# Substitutions in a nanobody against a DUF4864 protein

The target was the DUF4864 domain-containing protein from Saccharospirillum.

Target sequence: MRSLLLLLLCCQLLAAGVQAEDSDNALEDQFRNLITQQLSALRSGDAEAAWAWAHPNIKGRFLTADRFYTMIARQYQPLTEFSVIRFRELEAAGDNWMLPVWLRTDDDQQYLAVYVLSETNQGEWRIAGCQLAEYQPPGI

Starting nanobody, numbered sequentially along its chain: QVQLQESGGGLVQAGGSLRLSCAASGSLGSSYFMGWYRQAPGKQREFVAISAGRLTNYAGSVKGRFTISRDNAKNTVYLQMNSLEPEDTAVYYCNVTQGFPQYWGQGTQVTVSA

The predicted pose of the binder on its target:
């Protein structure tokens, strides 16, 4: 009757893999989390949650969460339909950061989304932009 | 509003080189992406290269042969295309992304003959 507890302990031990978060850029981990949260909000149709991660410069251009989400759904539709994402190498860009994200949509199309992370006047990091391109592997 | 002016397309023999230019004008701000895409006959438009700050990225099919660069004083992006192959024949489009809005050039034809 106690065999279930032993299986749970084995699962926890298997989850104790390599901890290397401090050997990575701690700022990069923050950016990955921030982008993941916006992408999750976009996929679920939560315009206000996605809007919360946008930089004030983006907010000044779109004025409302609904306008922002409408633009994303029209011009950045893969960001609302992805099934898999993978982060690539973080890149400094002046006072900003660029973080490329490979993503695959539910219809099996591949994209590269290059995010801009910018600091606010209050010292918080926010999403200041994205360029989305279709990704085609070489040789086919 | 952003306006794009492309130049540098043409006809070249295989193994040759071309340099494309795209000048952006208007209100660009300090955070914008410039890139190149191409569309061959009967194919979908595909990503070629992007320049954003110090970040560059290339499609696998052009990596090592093409180089994107930019002149920030002129708001101009360049695509140096070396070792051109007939498979590089396409209309090449300049793209500017400012935050989330995107702007496209009208395209310039590149033709690589065997």
């Amino acid at each position: 009757m106690r065999s279930l507890l032993l299986l749970l302990l084995c699962c926890q031990l298997l989850a104790a893999g390599v901890q290397a978060e401090d050997s990575d850029n701690a700022l990069e981990d923050q950016f990955r989390n921030l982008i993941t949260q916006q992408l999750s909000a976009l996929r679920s149709g939560d315009a206000e949650a996605a809007w919360a991660w946008a930089h004030p410069n983006i907010k000044g251009r779109f004025l409302t969460a609904d306008r922002f989400y409408t633009m994303i759904a029209r011009q950045y539709q893969p960001l609302t339909e992805f099934s898999v994402i993978r982060f690539r190498e973080l890149e400094a860009a002046g006072d900003n950061w660029m973080l490329p994200v490979w993503l695959r949509t539910d219809d099996d199309q591949q994209y590269l989304a290059v995010y801009v992370l910018s600091e606010t006047n209050q010292g918080e990091w926010r999403i200041a932009g994205c360029q989305l391109a279709e990704y085609q592997p070489p040789g086919i | 509003q952003v306006q794009l002016q492309e130049s540098g397309g043409g006809l070249v023999q295989a193994g040759g080189s071309l340099r494309l230019s795209c000048a952006a004008s208007g209100s660009l701000g300090s955070s914008y992406f410039m890139g190149w895409y191409r569309q061959a006959p009967g194919k979908q438009r595909e990503f070629v290269a992007i320049s954003a700050g110090r970040l560059t990225n290339y499609a696998g099919s052009v990596k090592g042969r093409f180089t994107i660069s930019r002149d920030n004083a002129k708001n101009t992006v360049y695509l140096q295309m070396n070792s051109l192959e007939p498979e590089d024949t396409a209309v090449y489009y300049c793209n500017v992304t400012q935050g989330f809005p995107q702007y496209w050039g009208q395209g310039t034809q590149v033709t690589v003959s065997a």

All structures and binding outcomes here were predicted by computer, not measured.

## 1. F100M

We began in the binder's CDR3 with F100M, and the modelled interaction got weaker. F100 had nestled among target I58, F68, M71, I72, Y76, I127, G129 and C130, a largely hydrophobic pocket. The mutant could not be placed reliably, so perhaps the starting design depended on that rigid ring.

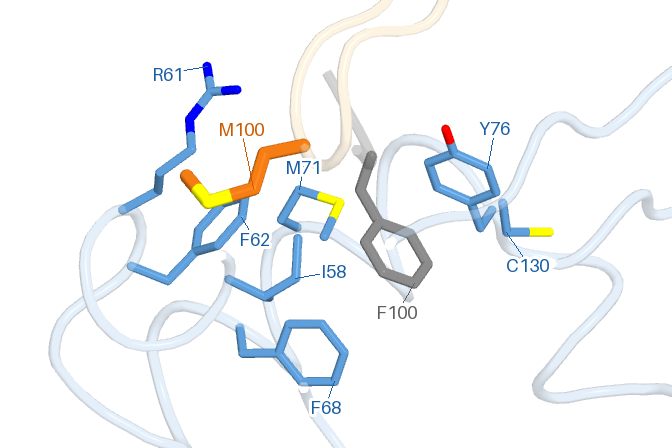
F100M near target I58, M71 and Y76, with the old side chain gray, the new one orange and target residues blue. Throughout, dashed lines are the polar contacts of just the one model drawn; the text goes by what most predictions agree on, which may be fewer bonds.

## 2. F100V

F100V, at the same position, was also inferior by the score to the starting design, our incumbent. No dependable binding geometry emerged. Valine is hydrophobic but short and branched, and probably could not reach across the pocket.

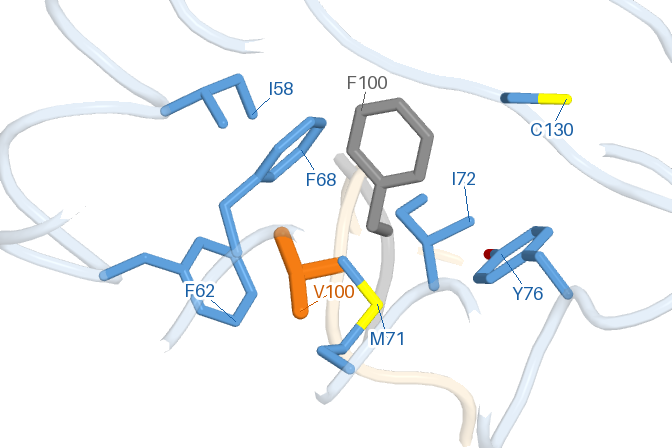
F100V beside target I58, F68, M71 and Y76.

## 3. T97L

With T97L, also in CDR3, the modelled interface deteriorated. Threonine had rested against target Q131, and the mutant's placement was uncertain. A larger side chain without a hydroxyl may have suited that polar neighbour less well.

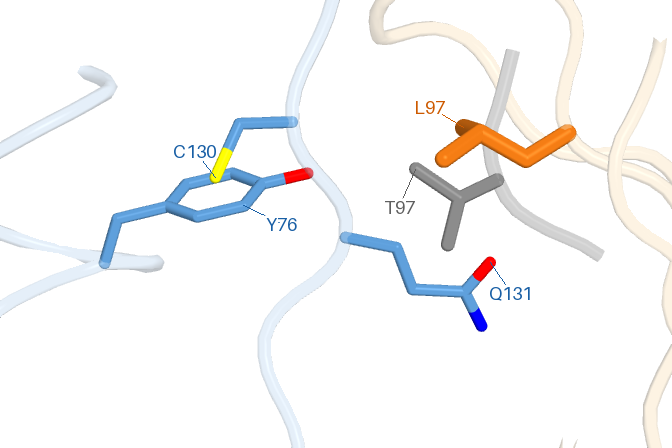
T97L near target Y76, C130 and Q131.

## 4. F100R

Next came F100R, and the modelled interaction got weaker. The ring's pocket contacts gave way to no trustworthy arrangement, plausibly because burying a charge among hydrophobic residues is costly. The starting design remained the incumbent.

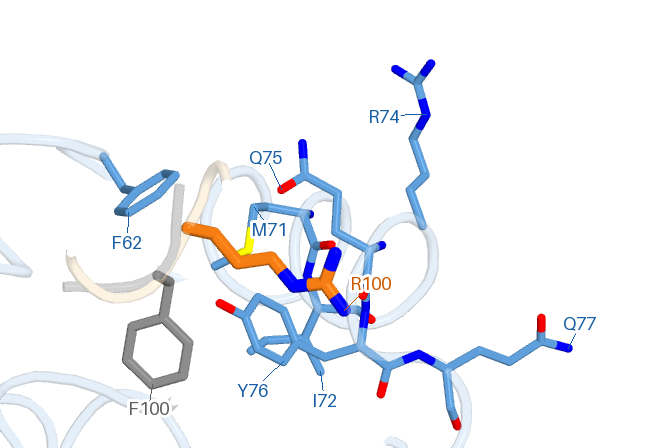
F100R with target M71, I72, R74 and Y76.

## 5. N57H

Over in CDR2, N57H was superior by the score and became the incumbent. Both asparagine and histidine lay against target L112, so the local contacts did not explain the gain. Elsewhere, binder Y103 formed a hydrogen bond to target R61, while the backbone of binder Q98 lost one. Binder R54 and L55 also lost contact with target E91 and P100, respectively.

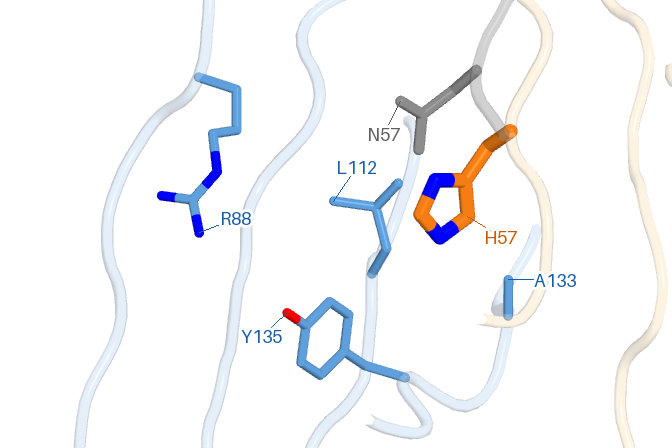
N57H near target R88, L112, A133 and Y135.

## 6. F33Y, H57F and N95F

This mutant combined F33Y in CDR1, H57F in CDR2 and N95F in CDR3. The modelled interface improved, and all three were carried forward.

Binder F33 had touched target V114, V116, C130 and Q131. In a shifted pose, Y33 lay against target A93, M98 and V116, and hydrogen-bonded to N96 and the backbone of A93. Tyrosine's ring and hydroxyl seemed suited to this mix of nonpolar and polar partners. Binder position 57 moved from target L112 to the hydrophobic P100 and V114, while binder position 95 exchanged a hydrogen bond with target Q131 for packing against it.

Binder G99 also traded its backbone hydrogen bond with target C130 for one with Q131. This comparison alone could not credit any single substitution.

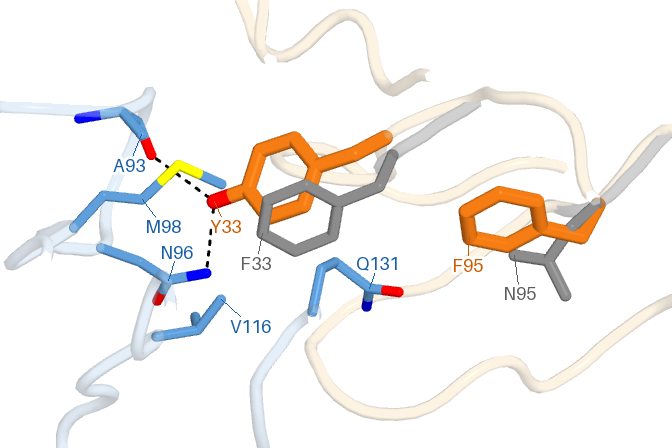
F33Y and N95F among target A93, N96, M98, V116 and Q131.

## 7. G99D

With G99D in CDR3, the modelled interaction got much weaker. The glycine backbone had hydrogen-bonded to target Q131, whereas the mutant had no reliable placement. Such a close approach may have left little room for a side chain, particularly a charged one.

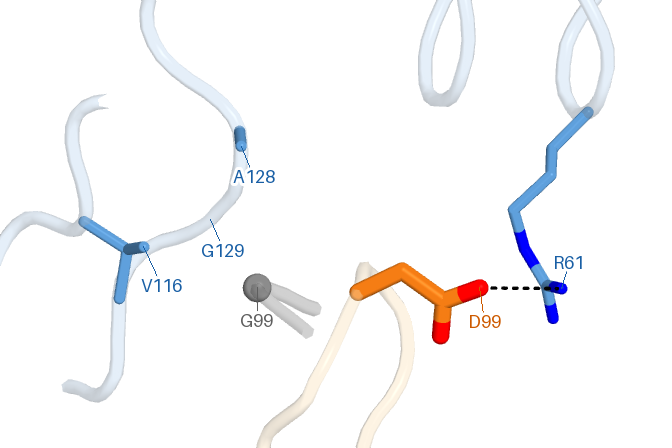
G99D near target R61, V116, A128 and G129.

## 8. F100M

F100M returned, now alongside binder Y33, F57 and F95, and was superior by the score. It became the incumbent.

F100 had contacted target I58, F68, M71, I72, Y76, A128 and G129, with backbone hydrogen bonds to R61 and A128. M100 touched only I58, F62, M71 and Y76, but binder G99 regained its backbone pairing with target C130. Flexible methionine may have filled the pocket while letting the loop settle against that strand. The same substitution had hurt the starting design, so its value evidently depended on the rest of the binder.

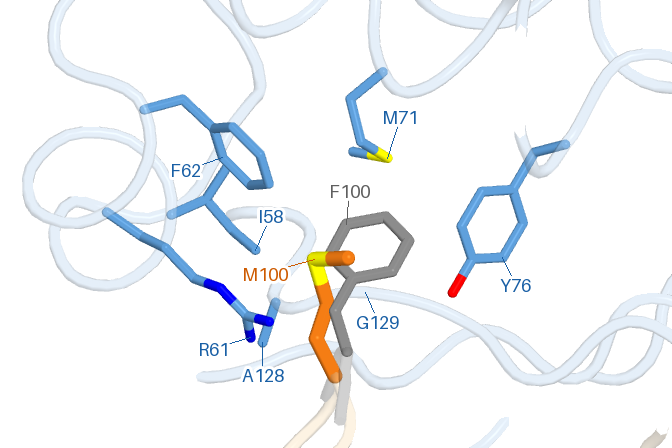
F100M among target I58, F62, M71 and Y76.

## 9. P101I

One residue along, P101I made the modelled interface deteriorate. The proline backbone had hydrogen-bonded to target R61; isoleucine instead leaned on R61 and F62. The pose shifted, binder Y33 left target A93 for V114 and C130, and binder S31 lost its hydrogen bond to the backbone of target D95. Proline's rigidity may have helped maintain the earlier alignment.

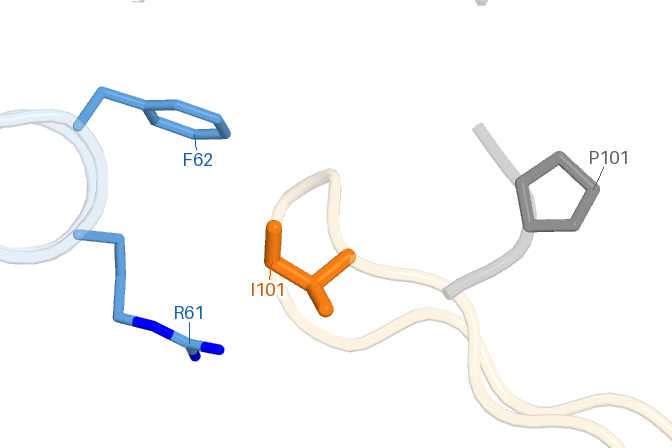
P101I beside target R61 and F62.

## 10. F95N

The reversion F95N was far inferior by the score. F95 had rested on target Q131, and the mutant found no convincing pose. Asparagine had hydrogen-bonded to that glutamine in the starting design, but the incumbent's arrangement apparently needed the broader aromatic surface.

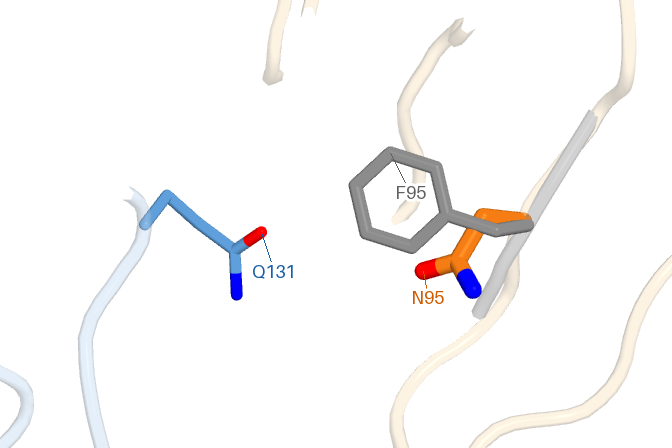
F95N beside target Q131.

## 11. F57H

When F57H restored histidine in CDR2, the modelled interaction got much weaker. In the incumbent, F57 covered target L112 and V114; with histidine, the binder's position was uncertain. Although histidine had earlier outperformed asparagine, these aliphatic neighbours seemed to prefer a less polar ring.

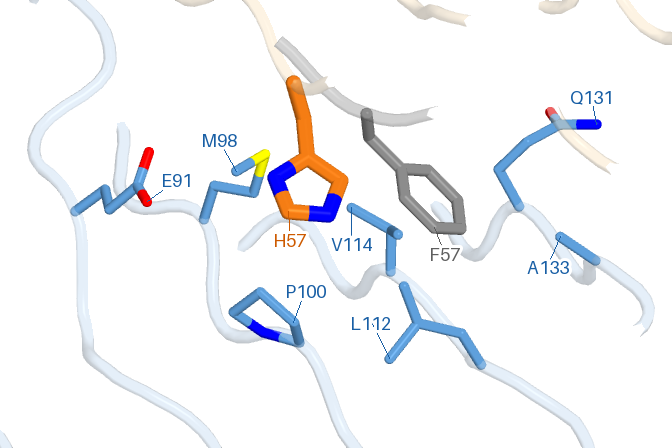
F57H near target P100, L112 and V114.

## 12. G99D

G99D was tried again, now beside binder M100, and the modelled interface deteriorated sharply. Glycine had made backbone hydrogen bonds to both target C130 and Q131, and no dependable arrangement replaced them. The neighbouring methionine had apparently not made room for aspartate.

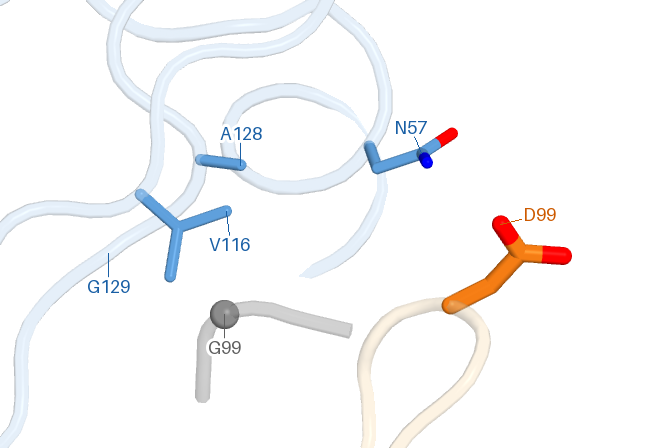
G99D with target N57, V116, A128 and G129.

## 13. P101L

P101L proved far inferior by the score. Where proline had offered a backbone hydrogen bond to target R61, leucine gave no reliable contacts to examine. As with isoleucine, losing proline's constraint was a plausible cause, though the larger penalty went unexplained.

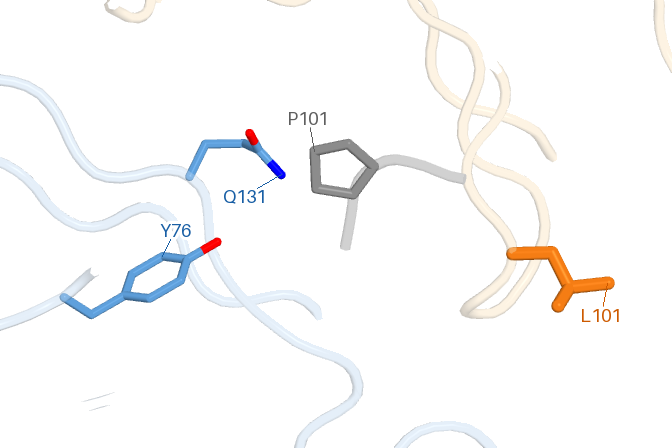
P101L with target Y76 and Q131.

## 14. F57H, T97E and G99D

With F57H, T97E and G99D together, the modelled interaction got much weaker. Binder F57 had covered target L112 and V114, binder T97 had only grazed target Q131, and binder G99 had hydrogen-bonded to target C130 and Q131. The mutant could not be positioned with confidence. Since F57H and G99D had each been very damaging alone, the effect of T97E remained unknown.

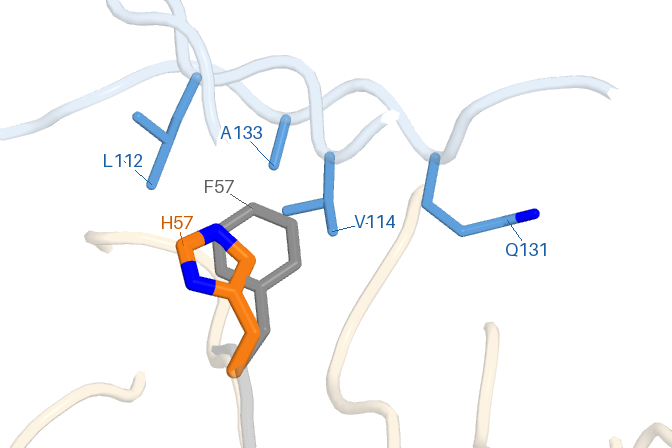
F57H near target L112, V114, Q131 and A133.

## 15. Y33F

Y33F removed a single hydroxyl from CDR1, and the modelled interface deteriorated greatly. Tyrosine had hydrogen-bonded to target N96 and the backbone of A93. Phenylalanine kept the ring yet yielded no credible pose, suggesting that those bonds helped locate the binder.

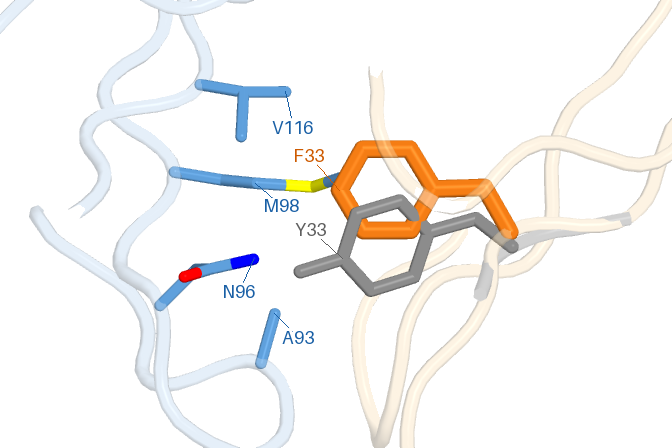
Y33F among target A93, N96, M98 and V116.

## 16. A59G

A59G, in CDR2, was about level by the score, and the incumbent stayed. Alanine and glycine both merely brushed target A133 and E134, so the methyl group seemed to contribute little. Binder F57 lost contact with target L112 at no evident cost.

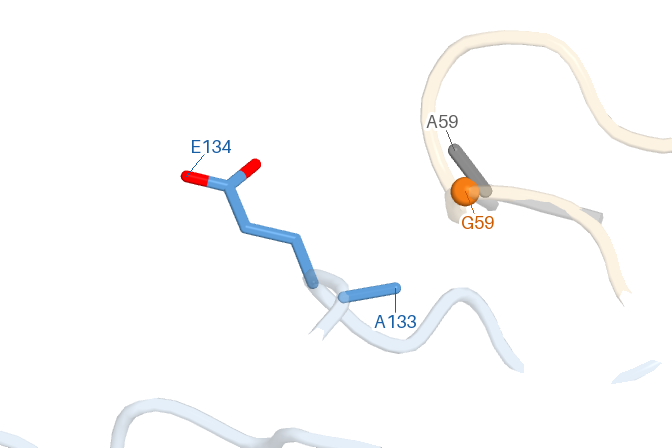
A59G beside target A133 and E134.

## 17. L55I, G99D and P101I

Here L55I in CDR2 joined G99D and P101I, and the modelled interaction got weaker. I55 kept leucine's contacts with target E91 and M98 and added target P100. D99 formed a salt bridge with target R61 in place of glycine's backbone bonds to C130 and Q131. I101 touched target F62 but lacked proline's bond to R61.

The pose shifted, with binder Y33 again leaving target A93 for V114 and C130, as it had with P101I alone. Aspartate could apparently be accommodated in a different alignment, but the new contacts did not seem to repay the losses.

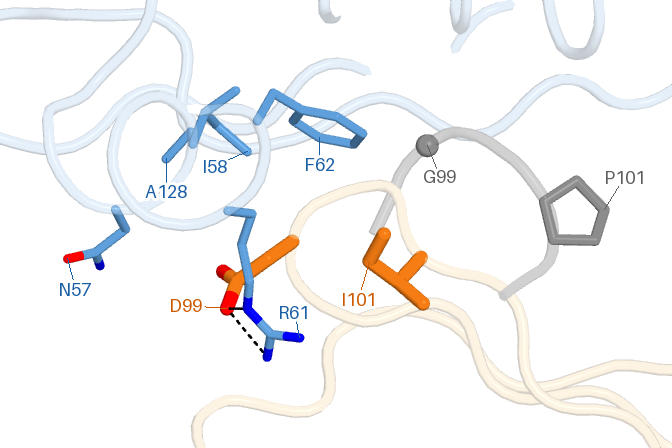
G99D and P101I near target I58, R61, F62 and A128.

## 18. A59S

With A59S, the modelled interface was essentially unchanged, and the incumbent was kept. Serine, like alanine, only skimmed target A133 and E134, and its hydroxyl apparently found no useful partner.

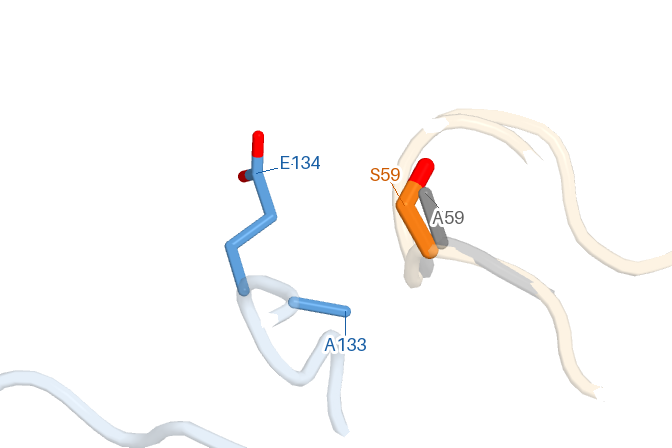
A59S beside target A133 and E134.

## What the predictions favored

The best design was mutant 8, carrying F33Y, N57F, N95F and F100M relative to the start. It was far superior by the score to the starting nanobody, although its interface was predicted with only moderate confidence.

Final sequence: QVQLQESGGGLVQAGGSLRLSCAASGSLGSSYYMGWYRQAPGKQREFVAISAGRLTFYAGSVKGRFTISRDNAKNTVYLQMNSLEPEDTAVYYCFVTQGMPQYWGQGTQVTVSA

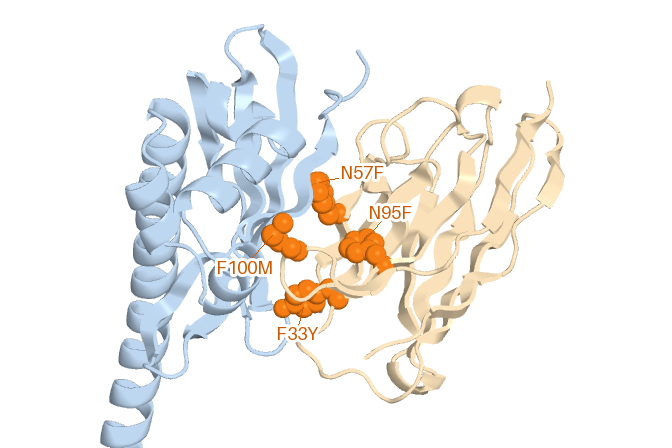
The final complex, with the target pale blue, the binder pale orange and side chains differing from the start as orange spheres.

Across the target's strands, the predictions favored three aromatic binder residues, each supported by a damaging single reversion. Position 33 wanted tyrosine, packing against target M98 and V116 while hydrogen-bonding to A93 and N96. Positions 57 and 95 wanted phenylalanine, the first over target L112 and V114, the second against Q131.

In CDR3, they favored glycine at 99 for backbone bonding to target C130 and Q131, and proline at 101 beside target R61. Between them, binder position 100 needed a sizeable hydrophobic side chain for the pocket around target I58, M71 and Y76: phenylalanine at first, methionine once the three aromatics were present.

Binder position 59 tolerated each small residue tried. The predictions argued against leucine at 97 and valine or arginine at 100, all tested only in the starting design, and against aspartate at 99 or either leucine or isoleucine at 101.